The target is the uncharacterized 20 kDa protein in the cryB1 5' region of Bacillus thuringiensis subsp. kurstaki.

Target sequence: MKVEGGESMHESEEGRDVPNGITKHKHHIPFQCIVSLPSGFQIEKPNDLKLVYDVSHLSMTKDTCKKRIEIDECGQVEIDLQVLKIKGVLSFIGNFSIEPIVCENMYTTVDRNPSISLSFQDTVYVDHILKYSVQQLPHYVIDGDHIQVRELQIKLMKENPQSAQISGLFCFVYE

Starting binder: FVFEKDSDVYLVPLKTPSGKIEYYQVNYDKKNKNLFTFYKDGKKIKEEDIPPEILKSVKLLKKLL

The predicted pose of the binder on its target:
């Protein structure tokens, strides 16, 4: 289980000839969840949005498929591919800071406003092909070194300002 | 809310069967890292009255702390 910081840093993706995305980004699983703010509270800014996830209900499997490819002058040829899949449920919990909506009658301790964290939790179903290979795939493990959280953000919903939307990407980094 | 010295306050929402959202207050004692105290509506909750969903959420929350 791995904890990810929520303040997304902009990464440069400039330059087609040498992109930062040399690694394949097709293994991104978007998530979003909605959490209701308690009445009289707002999202504190700046916010240190944090999230932890649990991979214990994910599993990897290896499978074989046959793929027909066209070869010049030979027509279609059938080849065997190894397929790495990841399936299951990815659970997560996070928190972010909220604060009372200030009015002149709100009381605080002498030197600071109180700070309260609001927790959110949800699950994401995972059923993805991570890679194809003509060679035998090694045994892969599921751990926090191979799953990253990117673009983690929180914002109020336009049509319901007492609801916060948390969104981000679970990125599976397997080479 | 119940504020205690050296404790952080976490609110954990729980949806009731009627669809209403209720908030459980979980105080985490920063000096005793395994101590959680639970409140609802400003009133301390006895261990037997803590909803199982809250306890499950707290187990996950410990990973952030």
């Amino acid at each position: 289980m791995k904890v990810e910081g929520g303040e997304s840093m902009h990464e440069s993706e400039e330059g087609r000839d040498v992109p930062n995305g040399i690694t394949k980004h097709k293994h991104h699983i978007p998530f979003q969840c909605i959490v209701s703010l308690p009445s009289g509270f707002q999202i504190e800014k700046p916010n240190d949005l944090k999230l932890v996830y649990d991979v214990s209900h994910l599993s990897m499997t290896k499978d074989t498929c046959k793929k027909r490819i066209e070869i010049d002058e030979c027509g279609q040829v059938e080849i065997d591919l190894q397929v790495l899949k990841i399936k299951g449920v990815l659970s997560f919990i996070g928190n972010f800071s909220i604060e009372p909506i200030v009015c002149e009658n709100m009381y605080t301790t002498v030197d600071r406003n109180p700070s309260i964290s609001l927790s959110f939790q949800d699950t994401v179903y995972v059923d993805h092909i991570l890679k194809y290979s003509v060679q035998q795939l090694p045994h892969y493990v599921i751990d926090g070194d191979h799953i990253q959280v990117r673009e983690l953000q929180i914002k109020l919903m336009k049509e319901n300002p007492q609801s916060a939307q948390i969104s981000g990407l679970f990125c599976f980094v397997y080479e | 809310f119940v504020f205690e010295k050296d404790s952080d306050v976490y609110l954990v929402p729980l949806k009731t069967p009627s669809g209403k959202i209720e908030y459980y207050q979980v105080n985490y004692d920063k000096k005793n890292k395994n101590l959680f105290t639970f409140y609802k509506d400003g009133k301390k909750i006895k261990e037997e009255d803590i909803p199982p969903e809250i306890l499950k959420s707290v187990k996950l929350l410990k990973k952030l702390l």

Every structure and every verdict on binding here comes from a computed prediction, not a measurement.

## Variant 1

What does F3V+V9T+Y23H+K63I do? Computed binding goes down sharply. Binder loop position 3 loses target Pro114 and Ile116, and polar Thr9 stops packing against that isoleucine. On the binder's second strand, His23 keeps target Ser36 and Pro38 but loses Leu37 and Leu118. Reduced hydrophobic contact is a likely cause.

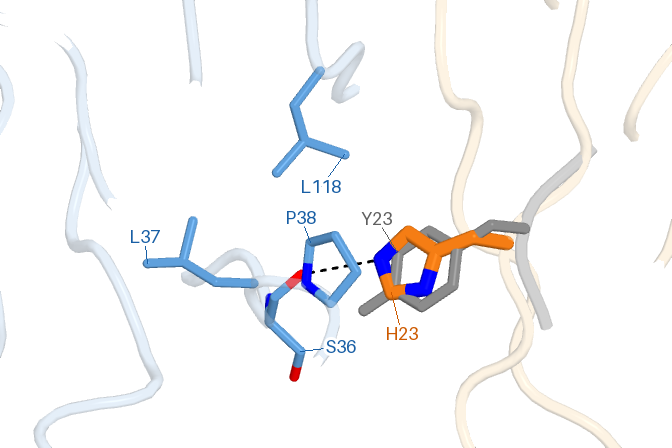
Y23H, with the old side chain gray, the new one orange, and target Ser36, Leu37, Pro38 and Leu118 blue. Here and below, any dashes link polar atoms that lie close in one sampled model; a bond that most other predictions lack is treated as absent in the text.

## Variant 2

How does F1N+S7T+Y10H+F36L fare? It is predicted to be neutral and is set aside. Binder His10 gains a hydrogen bond to target Ser117, while binder position 1 loses its ring and its contact with target Phe41. The two effects may cancel.

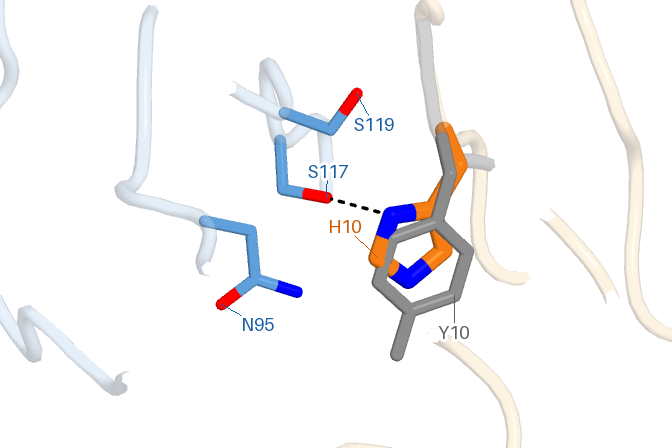
Y10H beside target Asn95, Ser117 and Ser119.

## Variant 3

What follows from Y10N+P13V+Y23L, all in the binder's strands? This is a far poorer predicted binder. The original residues cover target Asn95, Ser36 to Pro38, and Ser117 to Ser119. The variant cannot be placed reliably, so its new contacts are unknown.

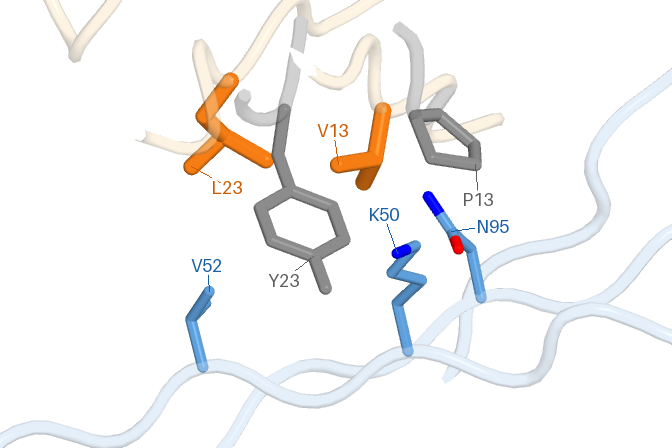
Y23L and P13V near target Lys50, Val52 and Asn95, with the old binder laid onto the new pose.

## Variant 4

Does F1Y+V9I+S57K+K63L matter? Computed binding barely moves, so the starting design stays. Binder Tyr1 still meets target Phe41, and binder Ile9 adds target Pro114 and a backbone hydrogen bond with Ser115. Perhaps offsetting this, position 57 in the binder's helix loses its hydrogen bond to target Gln121.

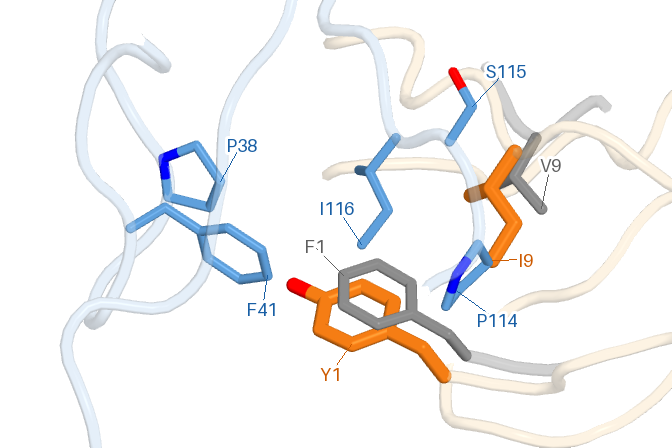
V9I and F1Y with target Phe41, Pro114, Ser115 and Ile116.

## Variant 5

What is the effect of L11F+Y23V+L60F? It is predicted to be strongly deleterious. Both new phenylalanines reach more target residues, but binder Val23 loses the tyrosine's hydrogen bonds to the backbone of target Ser36 and Leu37, and its packing against Pro38 and Leu118. That loss probably matters, though the larger rings could also fit poorly.

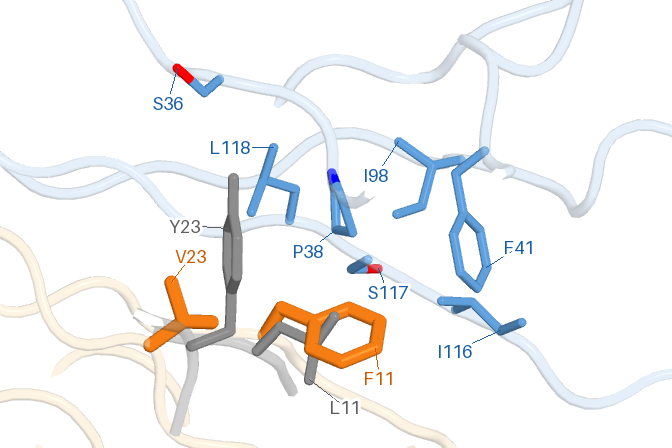
L11F and Y23V among target Ser36, Pro38, Phe41, Ile98, Ile116 and Leu118.

## Variant 6

How does V9I+Y24W+L35V compare? It is about level by the score and is not kept. Binder Ile9 again adds a backbone bond with target Ser115, while binder positions 24 and 35 make no lasting target contact before or after.

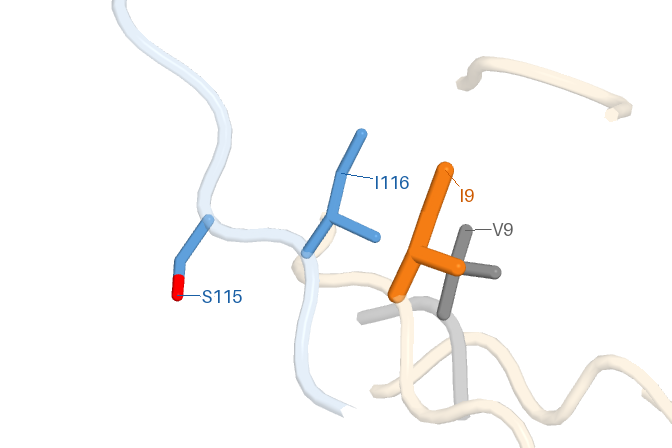
V9I beside target Ser115 and Ile116.

## Variant 7

What about V9L+V12Q, both on the binder's first strand? The pair is predicted to be neutral and is dropped. Leu9 and Gln12 add hydrogen bonds to target Ser115 and Ser119 respectively, but binder Ser57 loses its bond to target Gln121, possibly balancing the gains.

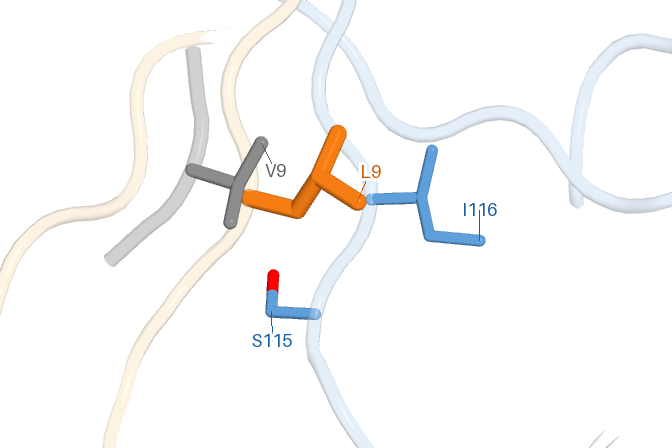
V9L beside target Ser115 and Ile116.

## Variant 8

Where does V12H+S57T+L60H+L64Q lead? Computed binding is about unchanged, leaving the start as the best design so far. Polar Gln64 in the binder's helix gives up most of the leucine's packing around target Lys50 to Val52. The pose shifts and binder Phe1 takes over that patch, which may compensate.

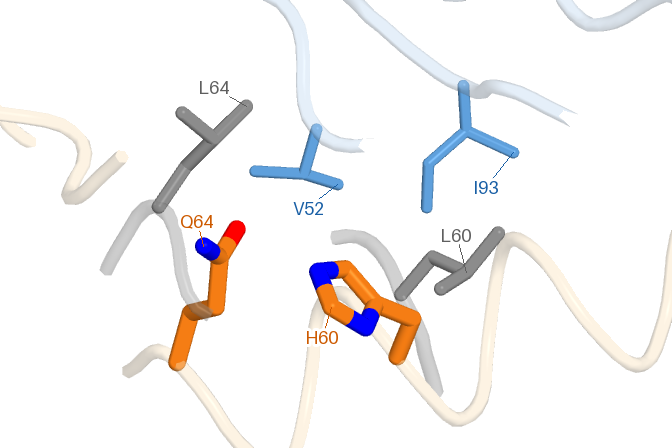
L64Q and L60H near target Val52 and Ile93, with the old binder laid onto the new pose.

## Variant 9

What comes of D6G+V9I+Y10H+S57R? The set is predicted to be neutral and is not adopted. Binder His10 hydrogen-bonds to target Ser117, and binder Arg57 reaches target Ile93 while keeping the bond to Gln121. The contacts do not explain why these additions bring no gain.

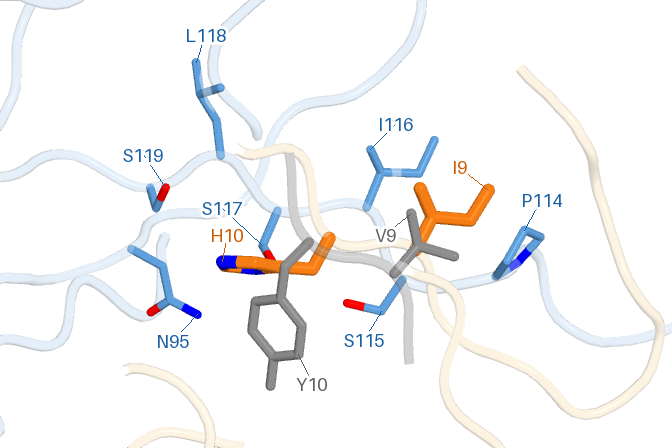
V9I and Y10H along target Asn95 and Pro114 to Ser119.

## Variant 10

How does F1I+V12L perform? It is a slightly better predicted binder and becomes the best design so far. Binder Ile1 keeps target Phe41 and adds Ile116, a plausible hydrophobic gain. Binder Leu12, like the valine before it, only grazes target Ser119.

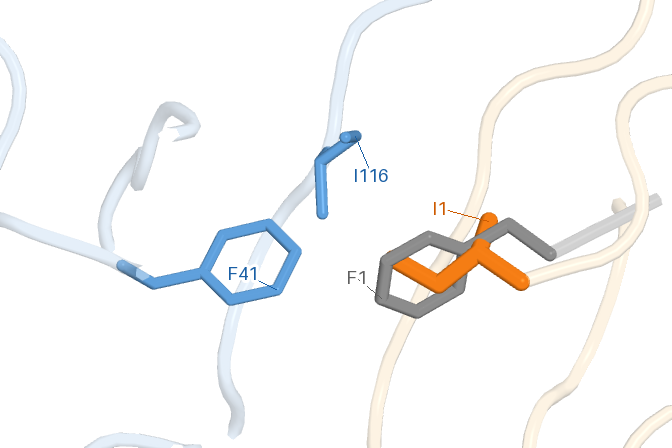
F1I with target Phe41 and Ile116.

## Variant 11

What happens with Y10Q+L12V+S57Q? Computed binding goes up, and all three substitutions carry forward. Where binder Tyr10 only packs, Gln10 hydrogen-bonds to target Asn95 and Ser117, including the serine's backbone. An amide both donates and accepts hydrogen bonds, which probably suits this polar patch. Binder Gln57 keeps the bond to target Gln121 and adds packing there and on Ile93, while the binder's restored Val12 remains marginal.

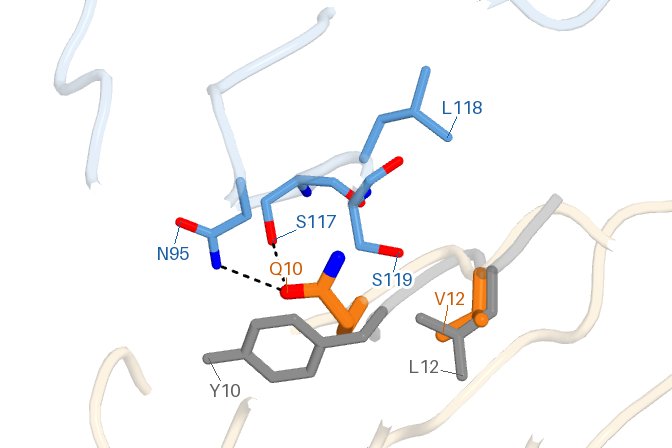
Y10Q and L12V beside target Asn95, Ser117, Leu118 and Ser119.

## Variant 12

Does K43Q+I45V+K56S change anything? The variant is inferior by the score and is discarded. None of these binder loop and helix positions has a stable target contact in either design. Binder Gln10 and Asp8 lose hydrogen bonds to target Ser117 and Ser115 respectively, suggesting an indirect effect whose route is unclear.

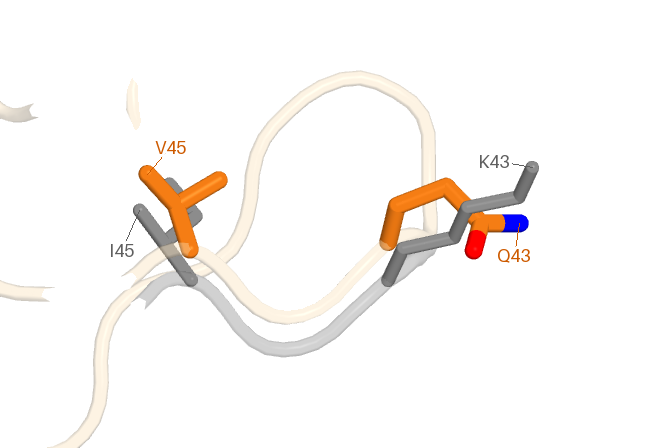
K43Q and I45V, with no target residue close enough to draw.

## Variant 13

What does I1Q+V9I+L35V+I50V bring? It is predicted to be slightly beneficial and becomes the best design so far. Binder Gln1 retains target Phe41 but releases Ile116, binder Ile9 keeps the valine's partners, and the other two sites have no persistent target contact. The contacts leave this small gain unexplained.

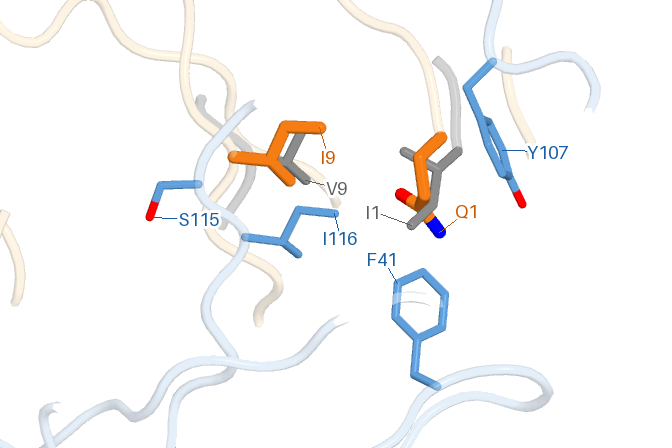
V9I and I1Q with target Phe41, Tyr107, Ser115 and Ile116.

## Variant 14

How does V2Y+I9M+I21L+Q57K turn out? Computed binding falls steeply, and the set is rejected. Binder Met9 preserves the strand pairing, but binder Lys57 loses the hydrogen bond to target Gln121. Binder Asp8 and Gln10 also lose bonds to the target backbone. The combined loss may be responsible, since Lys57 also appears in neutral variant 4.

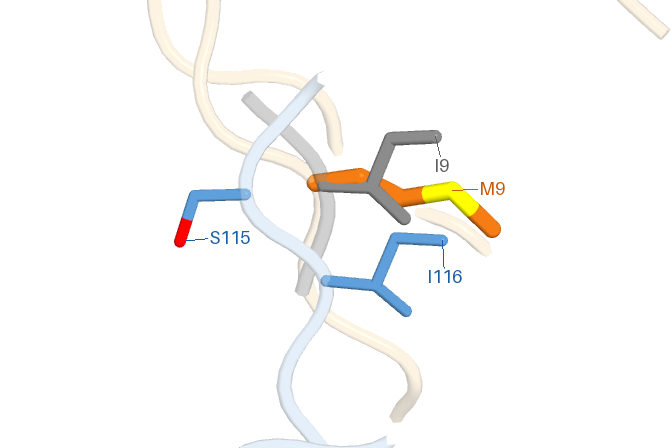
I9M beside target Ser115 and Ile116.

## Variant 15

What results from Q1I+F3W+D8L? This is a poorer predicted binder. Binder Ile1 and Trp3 add packing with target Ile116 and Asn113 respectively, but the side chain of binder Leu8 cannot replace the aspartate's hydrogen bond to the backbone of target Ser115. Binder Gln57 also loses its bond to target Gln121. The polar losses seem to outweigh the extra packing.

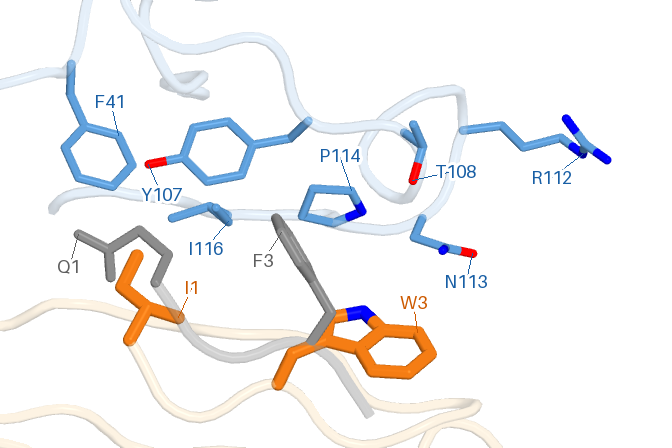
F3W and Q1I near target Phe41, Asn113, Pro114 and Ile116.

## The final design

Variant 13 is the best overall and a far better predicted binder than the start, from which it differs by F1Q+V9I+Y10Q+L35V+I50V+S57Q. Its interface is modelled with confidence.

Final binder: QVFEKDSDIQLVPLKTPSGKIEYYQVNYDKKNKNVFTFYKDGKKIKEEDVPPEILKQVKLLKKLL

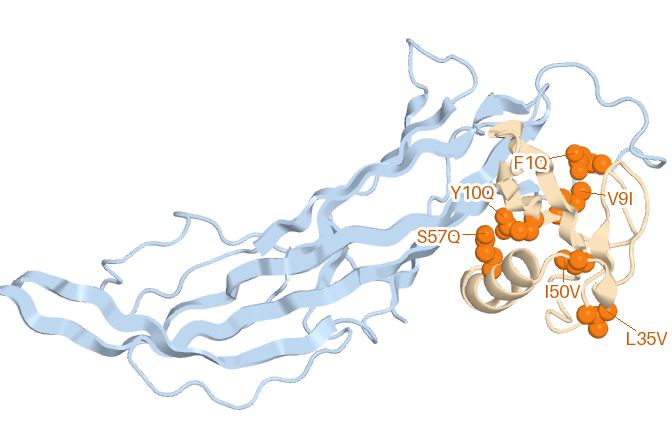
The final complex, with the target pale blue, the binder pale orange and side chains that differ from the start as orange spheres.

The predictions favor a binder strand whose positions 9 and 11 pair with the backbone of target Ser115, Ser117 and Ser119, laying aliphatic side chains over Ile116 and Leu118. Around this core they favor hydrogen-bonding residues: binder Asp8 toward target Ser115, binder Gln10 toward target Asn95 and Ser117, and binder Gln57 toward target Gln121. Binder Tyr23 offers both a ring and a hydroxyl to target Ser36 to Pro38.

The binder's helix leucines 60, 61 and 64 together cover target Ile93 and Lys50 to Val52, although polar residues at binder positions 60 and 64 are tolerated with a shifted pose. Binder positions 1 and 12 accept varied side chains.

The predictions argue most against replacing binder Tyr23, since every variant that does so fares far worse. They also discourage trading hydrogen bonds for bulk, or assuming that positions outside the interface are free to change. Because substitutions always come in groups here, each single-residue preference remains an inference.